The target is the bacterial Cys-tRNA(Pro)/Cys-tRNA(Cys) deacylase.

Target sequence: MAKQKETKTNAMRILESLKIPYTHMTYECDEFVDALQIADILSLPYEKVYKTLVTVGSDRGYYVFVIPIARELDLKAAARSVQQKNVEMIHVKDINKVTGYIRGGCTAIGMKKQYVTRIDSTAQQLEKIIVSGGRIGSQLELSPADLARATGAEFASVSTSPSGENASSAHRPLHG

Starting minibinder: SMRITFEVAPYGEDDEEASEAERRKAAYLTYRRLADRIINGAREKGRPYSRHQRSLLANFREEIEAYEAEVRQ

This is the structural model for those sequences.
């Protein structure tokens, strides 16, 4: 029988108001499954899946970075990309207050306020990328240029390979 | 068990939306693409499907067959 439609998130409403095409994927599972596990199950290359990280700068402002799920934020490059002396990750418990989203469902599209946002330049090599849809179990696939338009983001090289001690392991928890 | 549902979202609600038929076809093609990705990925690794992959493939097959039966009418 026909699929049941999900209630649209703020992110989806923004994309539709801008007439940006996207594909929405919704999943339900009896056990917790994070975005890396979903990519493994679907045999998706990790390079297509992006996570959203929220930082606080030296000016105490918030700065948003969208980087590949298997990479780490290069804090020095990130700070330079937003003209800050430094940036540091906000505490997980502050994600909802700052963004309006919850952990595991955080997207750069449609946060409570318009924060300066950078999309990792690796995305420019891809026709489409996958990001959180703004709810646990919700993902969106769209072009990187369209993501930049929806968020007001610029592209910058702000990610790096995982640390040498754990370079072969990409099991880090995600903001969203 | 695990279910994945797809929806192709066109431009705004009151503008020239993709027709219901076009959205169903886009979802069908997406189910086929994902099924092929799982099948090819398992073949490349030389591994059997995981429990989740078997559940998804069964779900995708059901959606694919339903659409194909509908358009054959």

Every structure here is predicted, and every verdict on binding is computed from those models rather than measured.

The first round puts isoleucine in place of Arg3, on the binder's strand, and predicted affinity falls sharply. Arg3 makes a backbone hydrogen bond with the target's Glu28, while the variant has no reliable bound pose. Isoleucine has the same backbone groups, so that contact alone doesn't explain the loss.

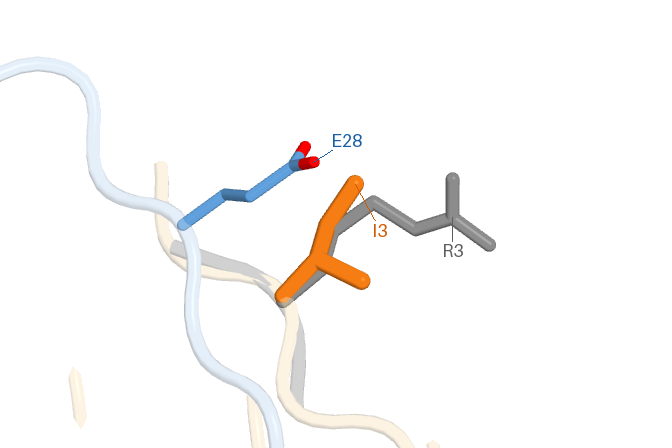
Isoleucine (orange) in place of the binder's Arg3 (gray), with the target's Glu28 in blue. In every panel, a dashed line is a polar contact in that particular model; the text follows the consensus of the predictions, so the two can differ.

Next comes leucine in place of Arg37, in the binder's first helix, which is expected to help. The arginine lies against the target's Leu42, Ser43 and Leu44, but it also brings a positive charge close to the target's Lys48. Leucine keeps the Leu44 contact and probably benefits from shedding that repulsion. This becomes the best design so far.

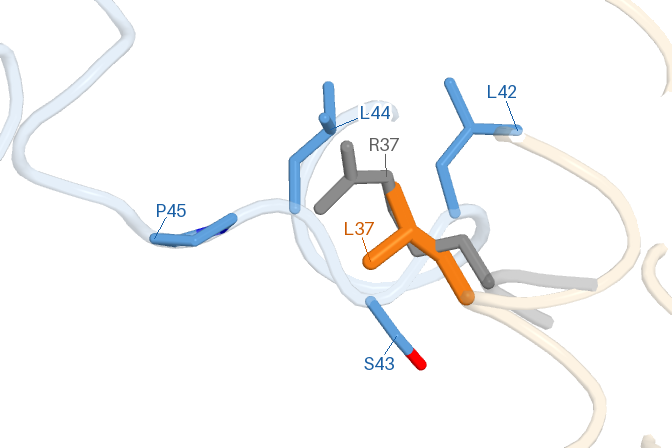
Leucine in place of Arg37, beside the target's Leu42, Ser43, Leu44 and Pro45.

Two strand mutations arrive together, asparagine in place of Met2 and valine in place of Phe6, and predicted affinity drops steeply. Met2 nestles against the target's Tyr27, Cys29 and Ile41, and Phe6 against its Thr23 and Met25. The variant can't be placed with confidence. A polar asparagine may suit those greasy neighbors poorly, but this round can't separate the two mutations.

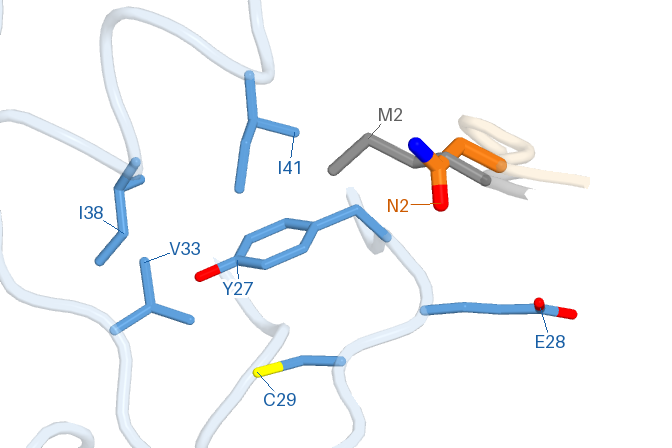
Asparagine in place of Met2, near the target's Tyr27, Cys29 and Ile41.

Tyrosine in place of the binder's Phe6 is expected to hurt. Both rings rest on the target's Thr23 and Met25, so the added hydroxyl may be unwelcome at a spot that prefers a nonpolar group. The binder's Arg33 also ends up near the like charge of the target's Lys48, another possible cost.

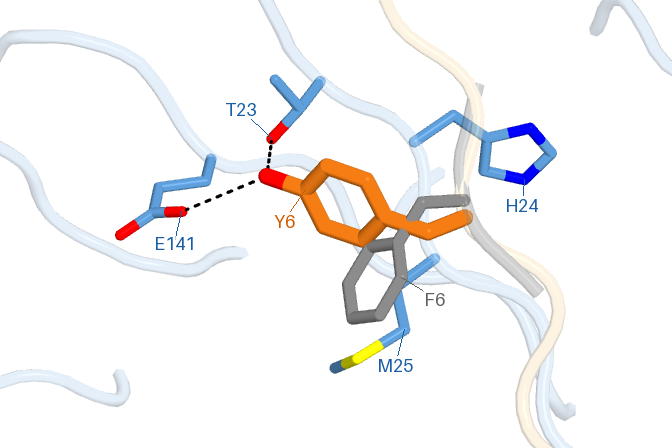
Tyrosine in place of Phe6, with the target's Thr23, His24, Met25 and Glu141.

With glutamine in place of Phe6 and phenylalanine in place of Gln53, predicted affinity falls a long way. Gln53, in the binder's second helix, leans on the target's Ile41 and hydrogen bonds to its backbone, a bond that a phenyl ring can't make. Position 6 meanwhile turns polar beside the target's Met25. No convincing pose emerges, and either mutation could be responsible.

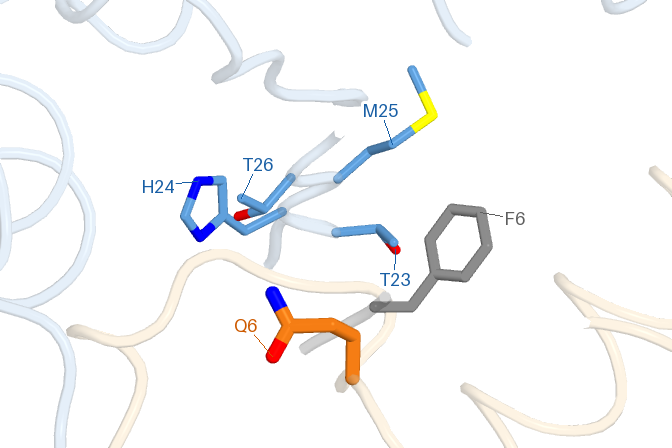
Glutamine in place of Phe6, overlaid on the earlier design's pose beside the target's Thr23 to Thr26.

Serine in place of the binder's Gln53, on its own, is expected to hurt badly, and the model finds no dependable pose. Serine is polar too, but probably too short to reach the backbone of the target's Ile41 or to cover that residue as glutamine does.

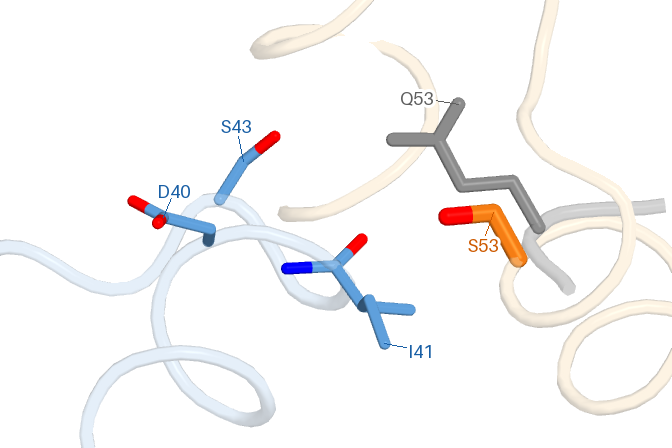
Serine in place of Gln53, overlaid on the earlier design's pose near the target's Asp40, Ile41 and Ser43.

Back on the binder's strand, lysine in place of Ile4 sends predicted affinity far down. Isoleucine sits among the target's Met25, Tyr27 and Leu42, while the lysine variant has no trustworthy placement. Burying a charge in such a hydrophobic cluster is likely to be expensive.

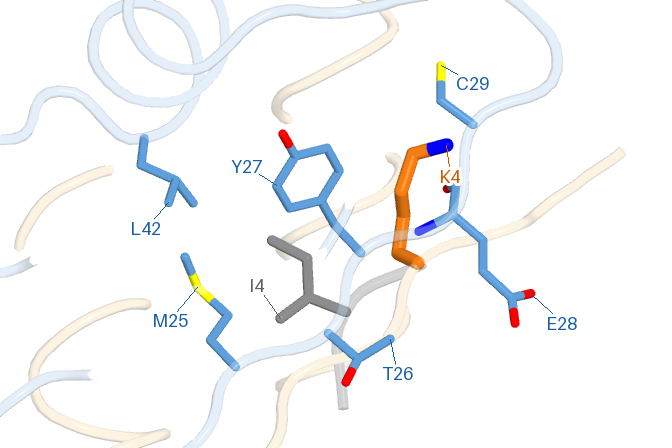
Lysine in place of Ile4, overlaid on the earlier design's pose among the target's Met25, Tyr27 and Leu42.

In the binder's second helix, lysine in place of Leu56 brings a large fall in predicted affinity. The leucine only grazes the target's Ile41 and Leu42, yet the variant can't be docked with confidence. Such light contact hardly explains the effect. Perhaps the charge disturbs the hydrophobic patch or the binder's own fold.

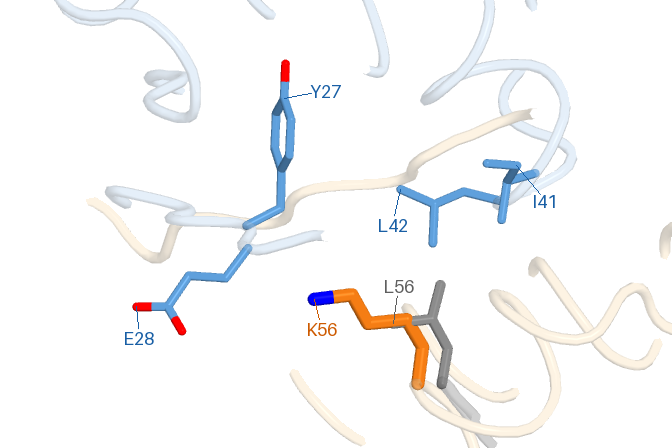
Lysine in place of Leu56, overlaid on the earlier design's pose near the target's Ile41 and Leu42.

Valine in place of the binder's Ile4 is expected to hurt a great deal. One carbon shorter, it still meets the target's Met25 and Tyr27 but no longer reaches Leu42. The binder's Leu56 settles against Leu42, while its Leu37 loses the target's Leu44. Position 4 seems to need reach as well as hydrophobicity.

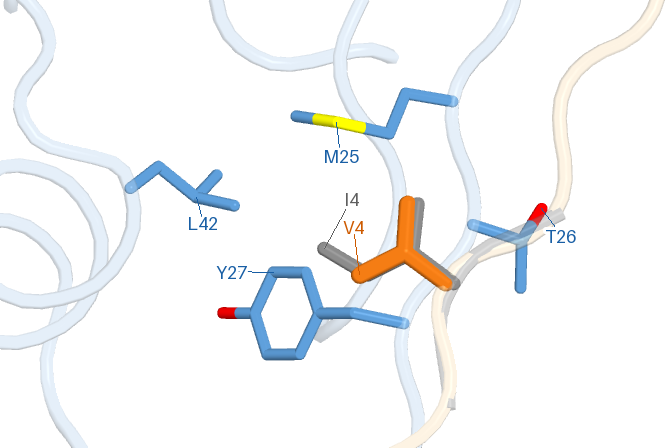
Valine in place of Ile4, with the target's Met25, Tyr27 and Leu42.

Leucine in place of Tyr11, together with glutamate in place of Arg33, leaves predicted affinity about where it was. In the binder's loop, leucine rests on the target's Pro21 just as tyrosine does. In the first helix, position 33 gives up its salt bridge to the target's Glu141 and finds no lasting partner. That bridge looks dispensable, unless the two effects cancel. Neither mutation is kept.

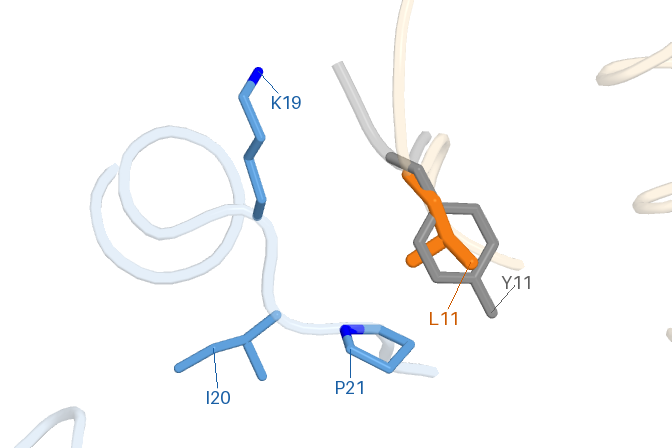
Leucine in place of Tyr11, beside the target's Lys19, Ile20 and Pro21.

The next round puts glycine in place of both Ala9 and Asp15 in the binder's loop, and predicted affinity rises sharply. Position 9 keeps its backbone hydrogen bond with the target's Tyr22 but loses its side-chain contact there. Position 15, previously without a steady partner, now brushes the target's Lys19.

Nearby, the binder's Tyr11 comes to lie against the target's Glu16 and Lys19, and its Glu13 forms a salt bridge with the target's Lys128. Glycine allows backbone angles that other residues resist, which may let the loop fit more closely. Neither mutation can take the credit alone, and both join Leu37 in the best design so far.

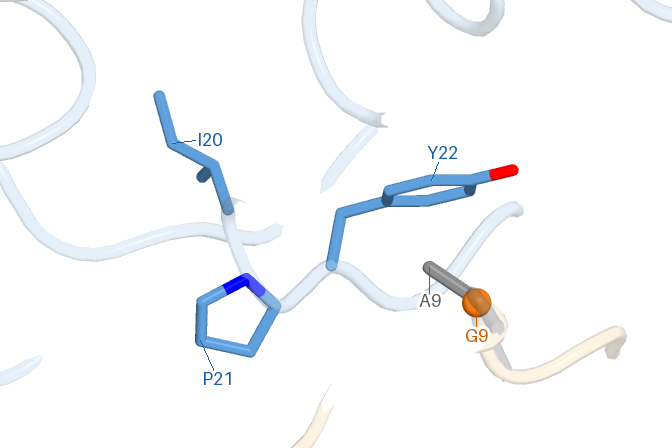
Glycine in place of Ala9, with the target's Ile20, Pro21 and Tyr22.

Tyrosine in place of Ile4, paired with leucine in place of Phe60, is expected to hurt severely. The tyrosine keeps the contacts with the target's Met25, Tyr27 and Leu42 and adds a hydrogen bond to its Gln139. But position 60, in the binder's second helix, lets go of Leu42, and the binder's Leu37 slips off the target's Leu44. Crowding at position 4, a gap at position 60, or both may outweigh the new bond.

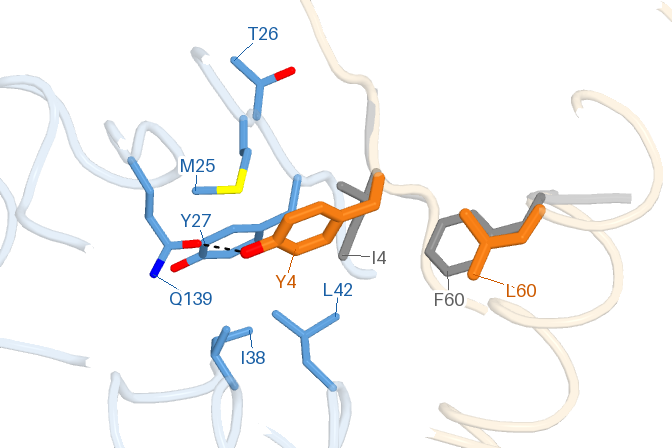
Tyrosine in place of Ile4 and leucine in place of Phe60, near the target's Met25, Tyr27, Leu42 and Gln139.

With phenylalanine in place of the binder's Tyr11, predicted affinity holds steady. Either ring lies along the target's Glu16 and Lys19, which suggests that the hydroxyl adds little. Tyrosine stays.

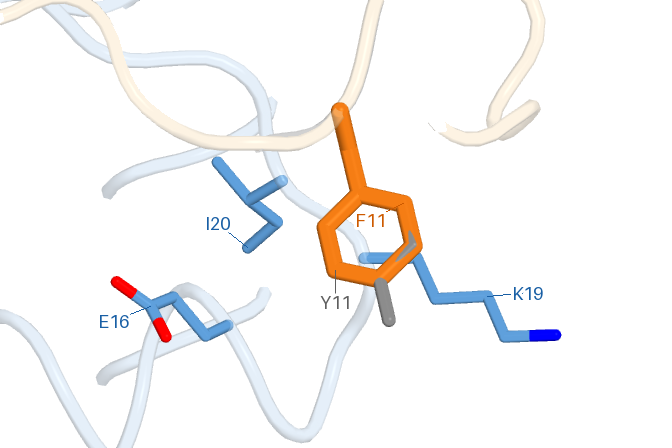
Phenylalanine in place of Tyr11, beside the target's Glu16, Lys19 and Ile20.

Lysine in place of the binder's Met2 makes predicted affinity plunge. Methionine here touches the target's Cys29, Ile38 and Ile41, and lysine keeps only Cys29. Hydrogen bonds from the binder's Ser1 to the target's Asp30, and from its His52 to the target's Glu31, vanish as well. A hydrophobic side chain appears to anchor this end of the strand and steady the polar contacts around it.

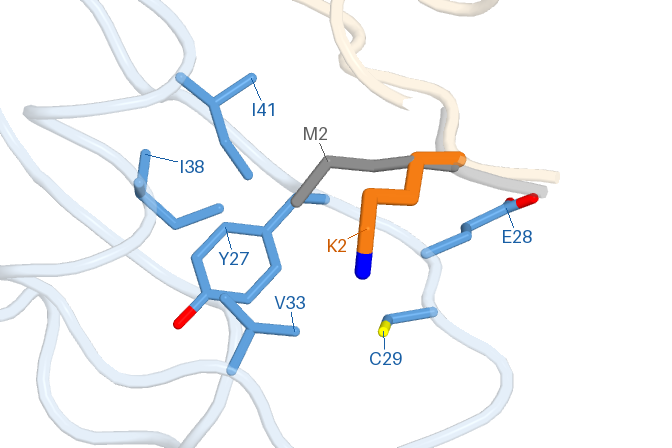
Lysine in place of Met2, with the target's Cys29, Ile38 and Ile41.

When glutamine goes in place of the binder's Phe60, predicted affinity falls. The ring's contact with the target's Leu42 disappears, and the binder's Leu37 again parts from the target's Leu44. The variant carrying leucine at position 60 shows the same losses, so the large ring may help seat both helices.

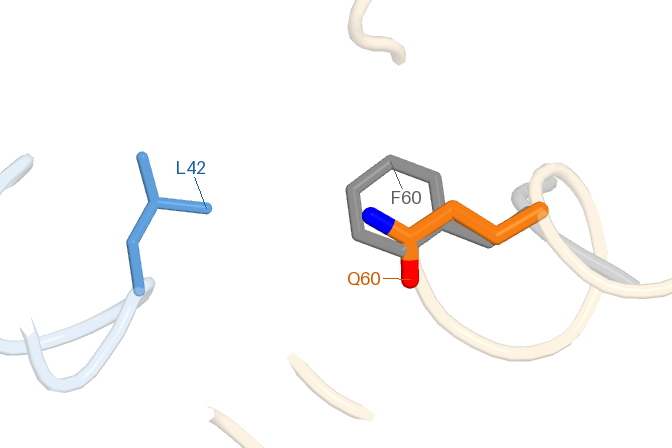
Glutamine in place of Phe60, next to the target's Leu42.

Leucine in place of Tyr11 and serine in place of Gly12, both in the binder's loop, are together expected to hurt. Leucine holds on to the target's Lys19 but loses Glu16, while serine, like glycine, only skims the target's Pro21. The loop may now favor a ring at position 11, or it may need glycine's flexibility at position 12.

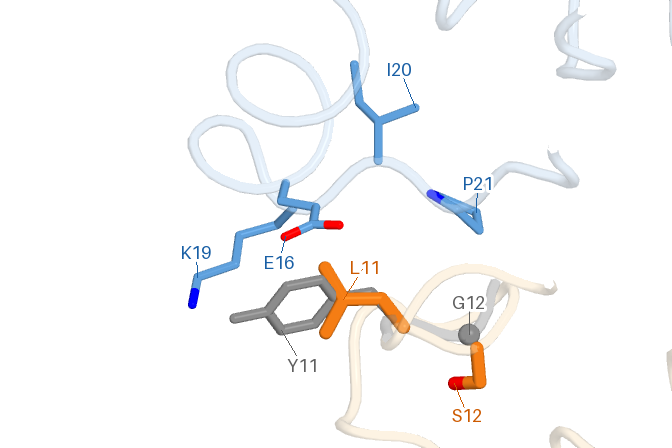
Leucine in place of Tyr11 and serine in place of Gly12, near the target's Glu16, Lys19 and Pro21.

Valine in place of the binder's Phe6, this time alone, raises predicted affinity. Where the ring presses on the target's Met25, valine makes only glancing contact with Thr23, His24 and Met25, and the binder's Met2 regains the target's Tyr27. Valine's branched side chain favors strands and may help this one lie better. The mutation enters the best design so far. It also casts suspicion on asparagine in the earlier pairing with position 2, although the loop has changed since then.

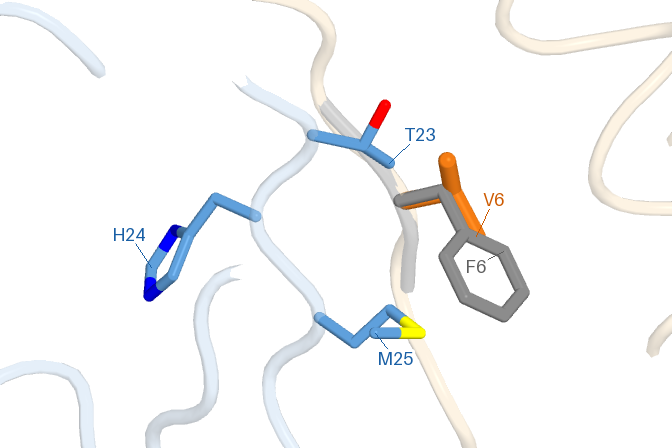
Valine in place of Phe6, with the target's Thr23, His24 and Met25.

Glutamine in place of the binder's Thr5 makes no real difference to predicted affinity. Both residues hydrogen bond to the target's Thr26 through the strand's backbone, so the side chain seems to matter little in this swap. Threonine stays.

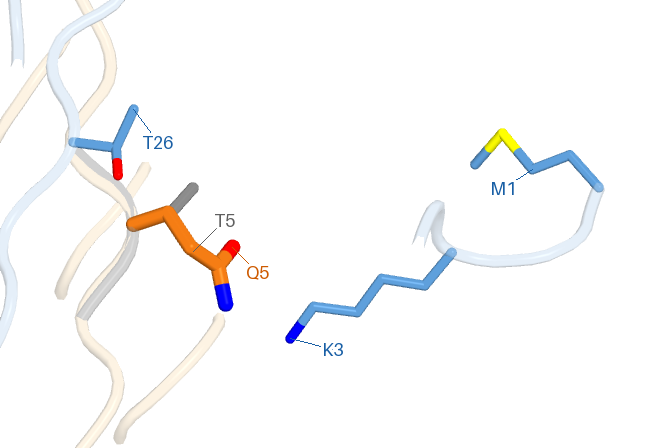
Glutamine in place of Thr5, with the target's Met1, Lys3 and Thr26.

The best design overall carries valine in place of Phe6, glycine in place of Ala9 and Asp15, and leucine in place of Arg37. Its predicted affinity is far above that of the start, and its interface is modelled with confidence.

Its sequence: SMRITVEVGPYGEDGEEASEAERRKAAYLTYRRLADLIINGAREKGRPYSRHQRSLLANFREEIEAYEAEVRQ

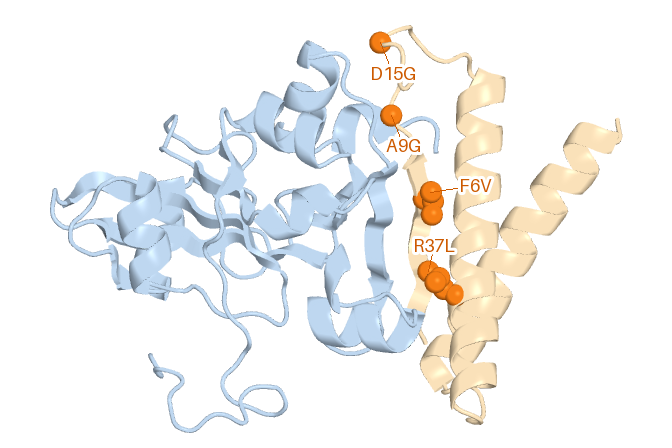
The whole final complex, with the target in pale blue, the binder in pale orange and the side chains that differ from the start as orange spheres.

For this target, the predictions favor a binder strand that pairs backbone to backbone along the target's Tyr22 to Asp30. That strand does best with hydrophobic anchors of a suitable length: methionine at position 2, against the target's Tyr27, Cys29 and Ile41, and isoleucine at position 4, reaching its Met25, Tyr27 and Leu42. Position 6 prefers compact valine to an aromatic ring, and position 3 prefers arginine to isoleucine, for reasons the contacts leave open.

Over the target's Ile41 to Leu44, the models favor nonpolar side chains from the binder's helices, namely Leu37, Leu56 and Phe60, along with a Gln53 long enough to hydrogen bond to the target's backbone. In the binder's loop they favor glycines at positions 9 and 15 together, with tyrosine or phenylalanine at position 11 against the target's Glu16 and Lys19.

The changes expected to hurt, and so best avoided, are lysine at binder positions 2, 4 or 56, a positive charge at position 37 near the target's Lys48, and replacements at positions 4, 53 or 60 that give up their hold on the target's Ile41 or Leu42.